Nanobody substitutions against an Amycolatopsis SRPBCC domain

The binder covered a patch of strands and neighbouring loops on an SRPBCC domain-containing protein from Amycolatopsis, where acidic and basic side chains lay alongside threonines and a tryptophan. The structures and binding outcomes here are all predictions, with no affinity measurements behind them.

Target sequence: MPYPPERLWAFLVSKEGAEIWLGPGAELPRERGAVYETANGTTGEIRSFHEGDRIRLTWRPKDWDHDSTMQVTVSGTGQKSTLRFHQEWLSGPEERAGQRAYWKDVTERVVAALAER

Starting nanobody: QVKLEESGGGSVQTGGSLRLTCAASGRTDDIGTMGWFRQAPGKEREFVSGISKSGSNIGYADSVKGRFTISRDNAKNTVDLQMNSLKPEDTAIYYCAAMEGDDSRWIAPFFDYWGQGTQVTVSS

Modelled complex:
């Protein structure tokens, strides 16, 4: 992305940014063990929060019978940054394909939101 | 980051013993709970044993209680699994895992670091 990593990070952890990638109505906690819930029923908790670097959290949509783990990472130098979403403990190919599409859509929405600023 | 490296795997006969060791390196100050999972061919990865940083919370899967003993050495950043009275059903790849911080929920999504695994084979 054509933005400093600090700017991308600041957006991702803001209320507006968190509603894009966590889901509607979300407020992103910062402390290990803090729980979150979105308006569409996704729940989880923070596993680690490394400011400016990465967040790991559990991820369980309302219709799932299991937890998964999600990591968002921001990297880069100067005026260039990289946004990476990585998800573990998905139940099979169908779930993996669905989540890949979700993170692609999230990435496009983040790019659009940052371009408006 | 944290790197976990397992050792001590191998082949033994039914009734034998093995001792697995997991060594943590890198940014180890953040490590709390450590444990072992295993995965047999065609099965899901399952919890075997876990131990909190202080050693005050220890967990075992029902299938290994009384036969396996977990211990840790925080000065060496290691966790050991002593496996006695081994059965063919214990055949699996054994994975070391660790959390940032302590937690007594022994489920895989709550572990943040994983080793590459070591094979344990128990023959009849």
């Amino acid at each position: 992305m054509p933005y400093p990593p600090e700017r991308l990070w600041a957006f991702l952890v803001s209320k507006e940014g968190a509603e894009i990638w966590l889901g509607p109505g979300a407020e992103l906690p910062r402390e290990r063990g803090a729980v979150y819930e979105t308006a569409n029923g996704t729940t989880g908790e923070i596993r680690s929060f490394h400011e400016g670097d990465r967040i790991r959290l559990t991820w369980r949509p309302k219709d799932w019978d299991h937890d998964s783990t999600m990591q968002v990472t921001v990297s880069g130098t100067g005026q260039k940054s990289t946004l990476r979403f990585h998800q573990e403990w998905l139940s099979g190919p169908e779930e993996r394909a669905g989540q890949r599409a979700y993170w692609k859509d999230v990435t496009e929405r983040v790019v659009a939101a940052l371009a408006e600023r | 980051q944290v790197k976990l490296e397992e050792s001590g795997g191998g082949s033994v006969q039914t009734g034998g013993s093995l001792r697995l060791t997991c060594a943590a390196s890198g940014r180890t100050d953040d490590i709390g709970t450590m444990g072992w999972f295993r995965q047999a061919p065609g099965k899901e990865r399952e919890f075997v044993s876990g131990i909190s940083k202080s050693g005050s919370n220890i967990g075992y899967a029902d299938s290994v209680k009384g036969r396996f003993t977990i211990s840790r050495d925080n000065a060496k950043n290691t966790v050991d699994l002593q496996m006695n009275s081994l059965k063919p059903e214990d055949t699996a790849i054994y994975y070391c895992a660790a959390m940032e911080g302590d937690d007594s929920r022994w489920i895989a999504p709550f572990f943040d670091y994983w080793g590459q695994g070591t094979q344990v084979t128990v023959s009849s």

Numbering is sequential along each chain, rather than by an antibody scheme. The starting nanobody met the target mainly through CDR3, while its framework Arg45 and Trp114 rested against target Trp89. Each mutant was made from, and compared with, the best design so far, called the parent.

With A108L in CDR3, the binder was predicted to track the parent closely. Leucine lay against target Trp89 as alanine had, but neighbouring binder Pro109 lost its contact with that ring. The larger nonpolar side chain apparently fitted without adding anything overall, and it was not kept.

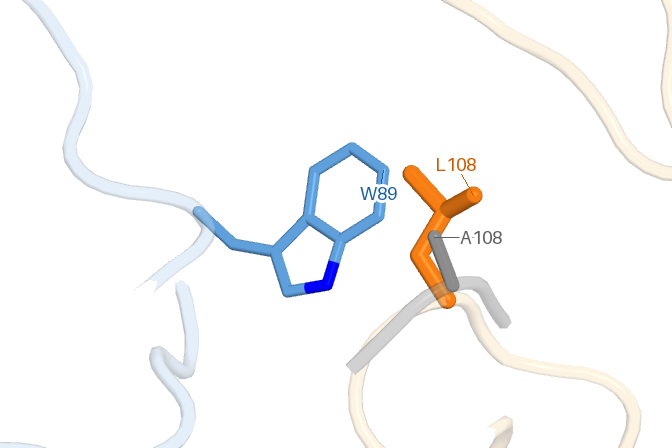
A108L beside target Trp89, with the old side chain in gray, the new one in orange and the target in blue. Each close-up shows one of several predicted models, with close polar atoms joined by dashes; the description keeps to bonds found in a majority of the models.

Our model estimated that F110D, also in CDR3, greatly diminished binding. Phe110 had lain against target Glu45, Arg47 and Thr58, with its backbone hydrogen-bonded to Arg47. The mutant could not be placed reliably. Aspartate removed a broad ring and would bring negative charge near target Glu45, and either effect could have been responsible.

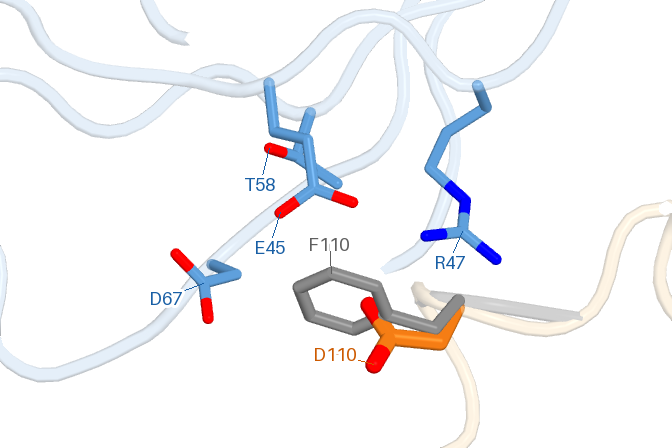
F110D with target Glu45, Arg47, Thr58 and Asp67.

P109N, one position earlier, amounted to a downgrade in predicted binding. Proline had touched target Asp67 and Trp89 and made a backbone hydrogen bond to Thr69. Asparagine kept that bond and the Trp89 contact, but lost Asp67. Binder Arg45 also left target Trp89, and binder Phe110 lost its backbone bond to target Arg47, suggesting that proline's rigid ring had helped position its surroundings.

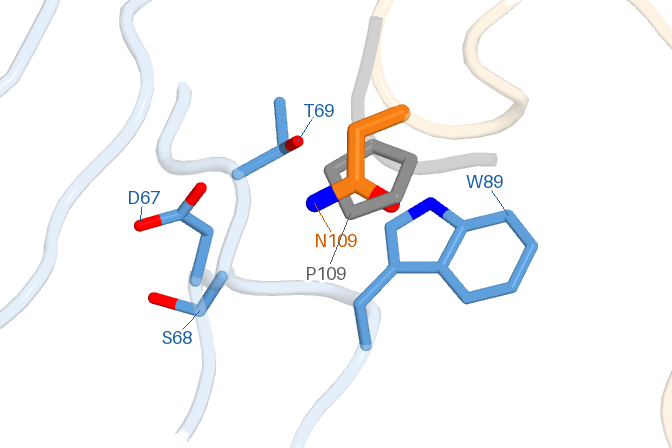
P109N with target Asp67, Ser68, Thr69 and Trp89.

As long as it carried F110E, the binder was expected to fall far short of the parent. No dependable binding arrangement emerged. Glutamate reaches further than aspartate, but it too offers a negative charge in place of a flat aromatic face. The nearby target Arg47 was evidently not enough to make an acid suitable here.

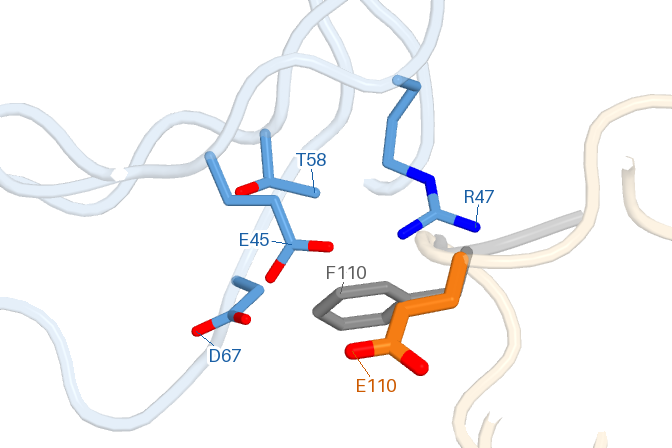
F110E with target Glu45, Arg47, Thr58 and Asp67.

The CDR3 substitutions G101R, P109I and Y113E together were estimated to diminish binding. In the parent, Gly101 and Tyr113 only grazed target Arg32 and Arg54, respectively, while Pro109 sat within the interface. The mutant's placement was uncertain. Losing proline was a plausible cause, as was putting an arginine near target Arg32, but the effects could not be separated.

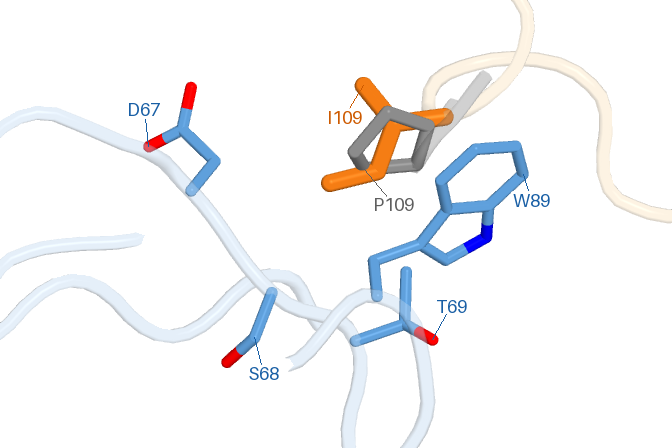
P109I with target Asp67, Ser68, Thr69 and Trp89.

Combining K53R in CDR2 with M99Q and F110Y in CDR3 gave a predicted upgrade. Binder position 53 had no stable contact before or after, and position 99 still brushed target Arg47 but no longer Arg32. Tyr110 preserved phenylalanine's packing and backbone bond, and binder Asp112 gained a salt bridge to target Arg47. No single substitution could be credited, and all three passed into the new parent.

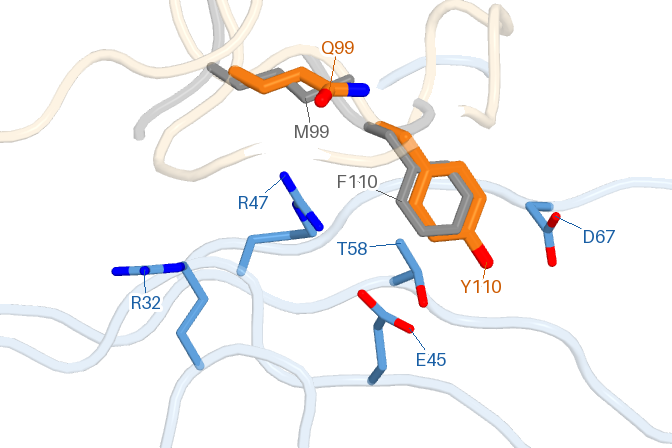
F110Y and M99Q with target Arg32, Glu45, Arg47, Thr58 and Asp67.

With D29F in CDR1, the binder was predicted to underperform the parent. Neither aspartate nor phenylalanine engaged the target consistently, and the only gain was a hydrogen bond elsewhere, from binder Tyr110 to target Asp67. The contacts did not explain the decline.

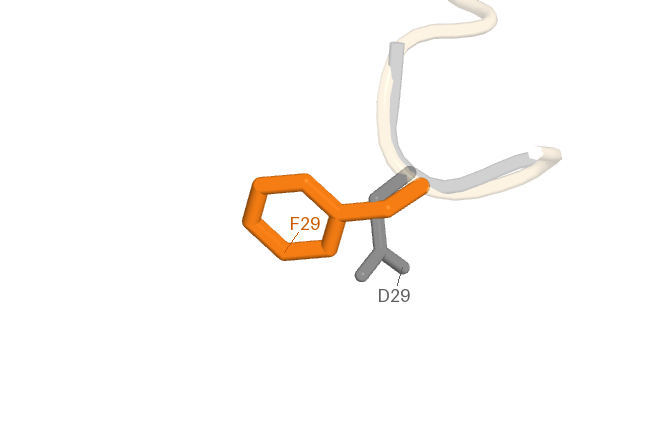
D29F, with no target residue close enough to be drawn.

Our model estimated that P109R sharply diminished binding. Proline's fit against target Asp67 and Trp89 gave way to a complex that could not be modelled with confidence. Arginine might have paired with Asp67 in principle, but a long, flexible, charged side chain was probably a poor replacement for a compact ring.

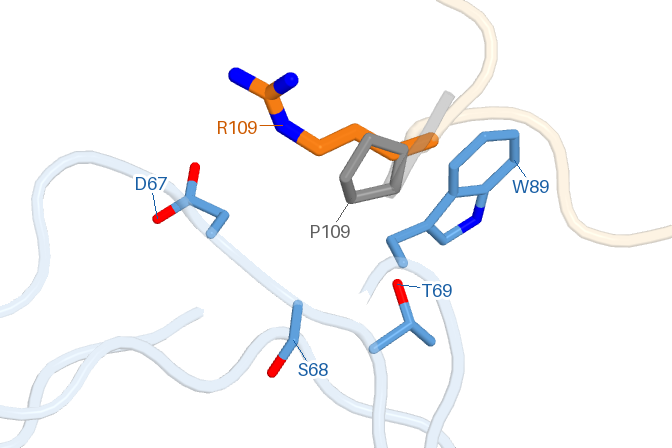
P109R with target Asp67, Ser68, Thr69 and Trp89.

P109G represented a large downgrade in computed binding, and left no reliable placement on the target. Glycine has no side chain to set against target Asp67 or Trp89, and it frees the backbone that proline restrains. Taken with asparagine and arginine, it suggested that this position needed proline's particular shape and stiffness.

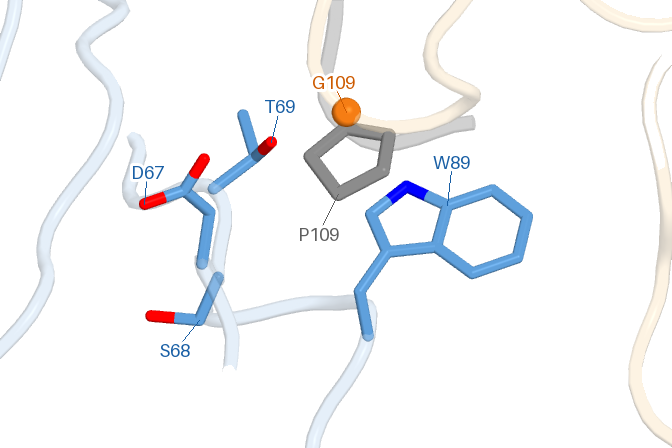
P109G with target Asp67, Ser68, Thr69 and Trp89.

With E100R, G101Y and D103N together in CDR3, the binder was expected to underperform the parent by a wide margin. Binder position 100 lost its backbone bond to target Arg32, and its new arginine sat near that like charge while touching Ser48. Binder Tyr101 packed on target Arg32, Gly33 and Arg47 and formed new hydrogen bonds. Binder Asn103 hydrogen-bonded to target Glu45, giving up aspartate's salt bridge to Arg47.

Further along the loop, binder Arg105 switched its salt bridge from target Glu45 to Asp67, moving from near Arg47 to near Arg60, and binder Ile107 also reached target Asp67. The new contacts did not compensate, perhaps because two acids had been removed, and a base added, opposite an arginine-rich surface.

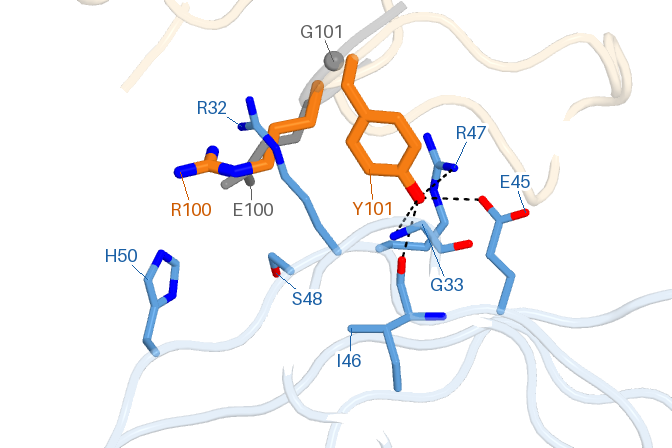
E100R and G101Y with target Arg32, Gly33, Glu45, Ile46, Arg47, Ser48 and His50.

The model estimated that A108D greatly diminished binding. Alanine had rested on target Trp89, whereas the aspartate mutant found no convincing position. Since the larger leucine had been tolerated, the likely problem was the cost of pressing a charged group against the tryptophan ring.

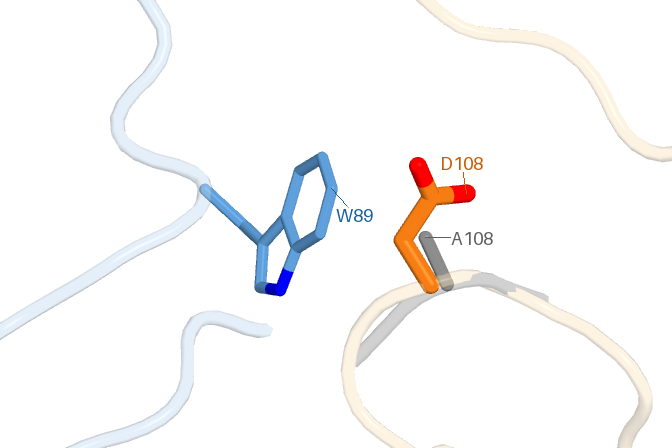
A108D beside target Trp89.

R105K in CDR3 counted as an upgrade to predicted binding. Arginine had formed a salt bridge with target Glu45 while lying near the like-charged Arg47. Lysine did neither and only grazed target Asp67. Binder Tyr110 gained a hydrogen bond to target Thr58 and stopped packing on Arg47. Relief from repulsion, or a better-seated tyrosine, may have outweighed the lost salt bridge. This mutant became the parent.

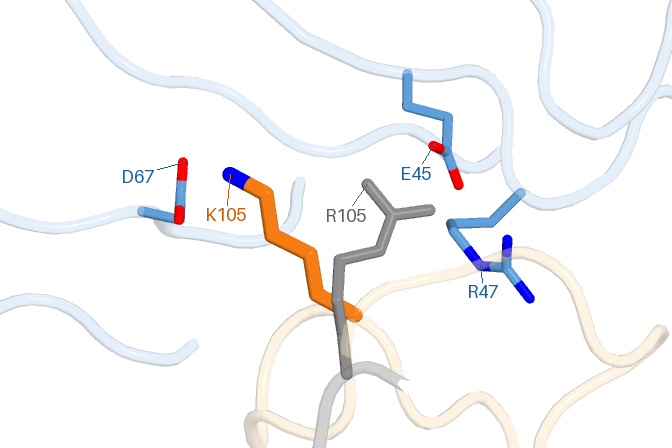
R105K with target Glu45, Arg47 and Asp67.

With D103G, the binder was predicted to outbind the parent. Asp103, originally paired with target Arg47 and close to Glu45, had no lasting contact by this stage, and glycine merely brushed those residues. The gains came beside it: the backbone of binder Ser104 hydrogen-bonded to target Glu45, and binder Lys105 formed a salt bridge with target Asp67, although near Arg60. Removing an unpaired acid and adding flexibility probably let the loop settle closer. The substitution was carried forward.

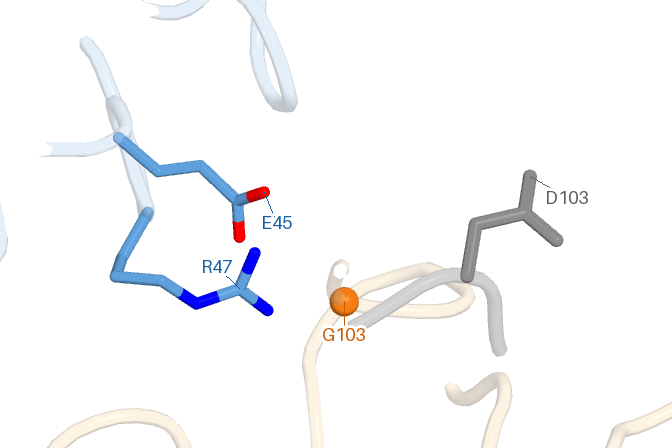
D103G with target Glu45 and Arg47.

G101D, G103L and Y110A together were estimated to diminish binding severely, and the complex could not be reliably modelled. Both binder glycines had touched the target only lightly, whereas Tyr110 had packed on target Glu45, Thr58 and Asp67 and hydrogen-bonded to Thr58 through its side chain. Losing that ring was the likeliest cause, though replacing the glycines could also have strained CDR3.

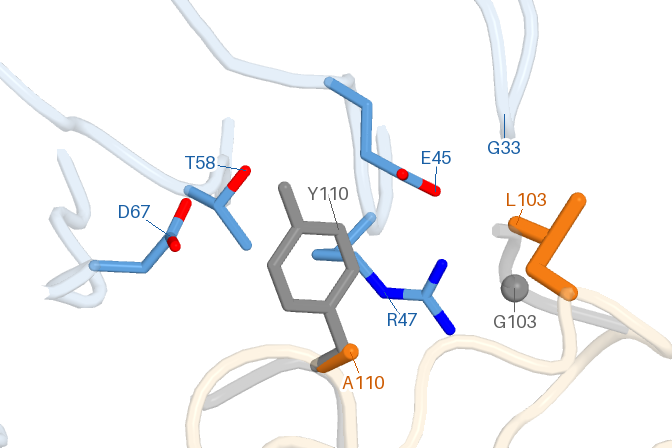
Y110A and G103L with target Gly33, Glu45, Arg47, Thr58 and Asp67.

S104K in CDR3 was a neutral substitution for predicted binding. Serine had hydrogen-bonded to target Glu45 through both backbone and side chain. Lysine kept the backbone bond and lay along target Val35 and Glu45 without forming a salt bridge. The new packing seemed only to offset the lost side-chain bond, and serine stayed.

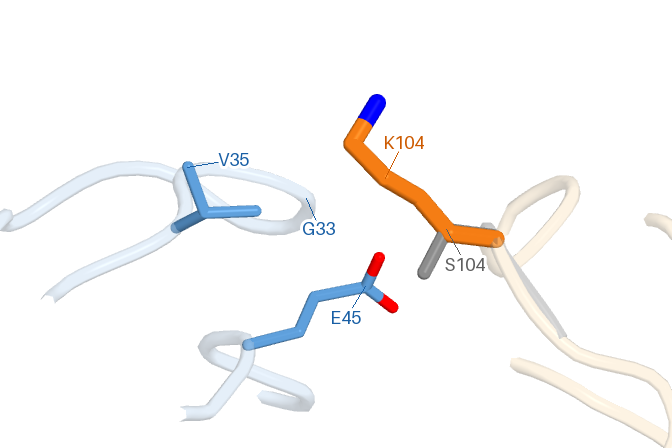
S104K with target Gly33, Val35 and Glu45.

With S104P, I107V and P109R, the binder was expected to fall well below the parent. Its placement became uncertain. Proline at 104 lacks the backbone NH that could bond to target Glu45, and valine shortens the side chain that had touched target Asp67. P109R had already been very damaging alone, so the other two substitutions could not be judged.

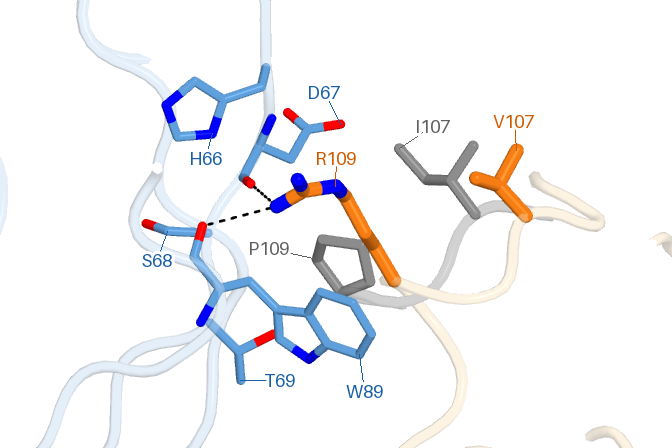
P109R and I107V with target His66, Asp67, Ser68, Thr69 and Trp89.

Our model estimated that K105R, I107V and P109R together greatly diminished binding. All three parent residues had contacted target Asp67, lysine through a salt bridge and the others by packing, and the mutant gave no trustworthy complex. It reversed a favourable substitution at 105, but P109R alone might have accounted for the loss.

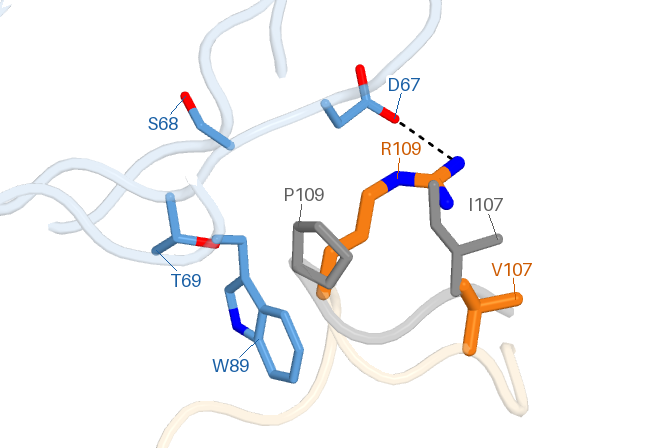
P109R and I107V with target Asp67, Ser68, Thr69 and Trp89.

D30L in CDR1, with E100M and P109R in CDR3, amounted to a large predicted downgrade. Binder Asp30 had grazed target Arg32, while binder Glu100 had packed on it and made a backbone bond to target Arg47. No dependable placement remained. Removing acids near these arginines may have hurt, but P109R again obscured their contribution.

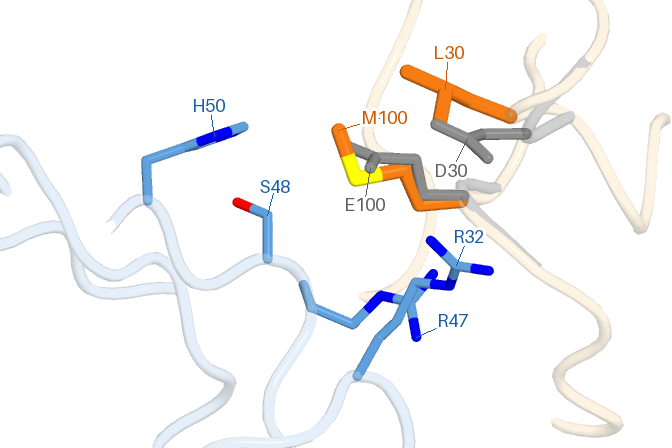
E100M and D30L, laid onto the parent's pose, with target Arg32, Arg47, Ser48 and His50.

The best design overall carried K53R, M99Q, D103G, R105K and F110Y. It was predicted to bind far better than the starting nanobody, and its interface was modelled with confidence.

Final nanobody: QVKLEESGGGSVQTGGSLRLTCAASGRTDDIGTMGWFRQAPGKEREFVSGISRSGSNIGYADSVKGRFTISRDNAKNTVDLQMNSLKPEDTAIYYCAAQEGDGSKWIAPYFDYWGQGTQVTVSS

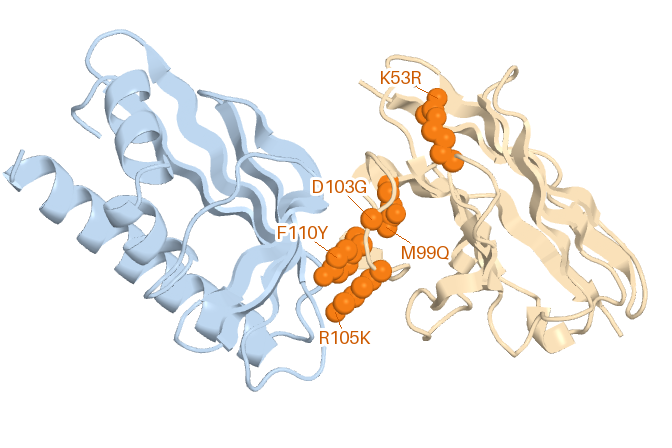
The final complex, with the target in pale blue, the binder in pale orange and side chains that differ from the start as orange spheres.

The predictions favoured an interface centred on binder positions 108 to 110. Position 108 suited a nonpolar side chain against target Trp89, which binder Arg45 and Trp114 also covered. Position 109 favoured proline, packed on target Asp67, Ser68 and Trp89 with its backbone bonded to Thr69. Position 110 favoured an aromatic ring over target Glu45 and Thr58, with a backbone bond to Arg47. Tyrosine also hydrogen-bonded to Thr58, though its advantage over phenylalanine was never isolated.

Around that core, the predictions favoured glycine at binder position 103, serine or lysine at 104 with its backbone bonded to target Glu45, and lysine over arginine at 105, facing target Asp67. The best design also kept binder Glu100 against target Arg32 and binder Asp112 paired with target Arg47 and Arg56, although neither acid was tested alone. The clearest things to avoid were an acid at 108 or 110, replacing Pro109, and assuming that more contacts meant stronger predicted binding.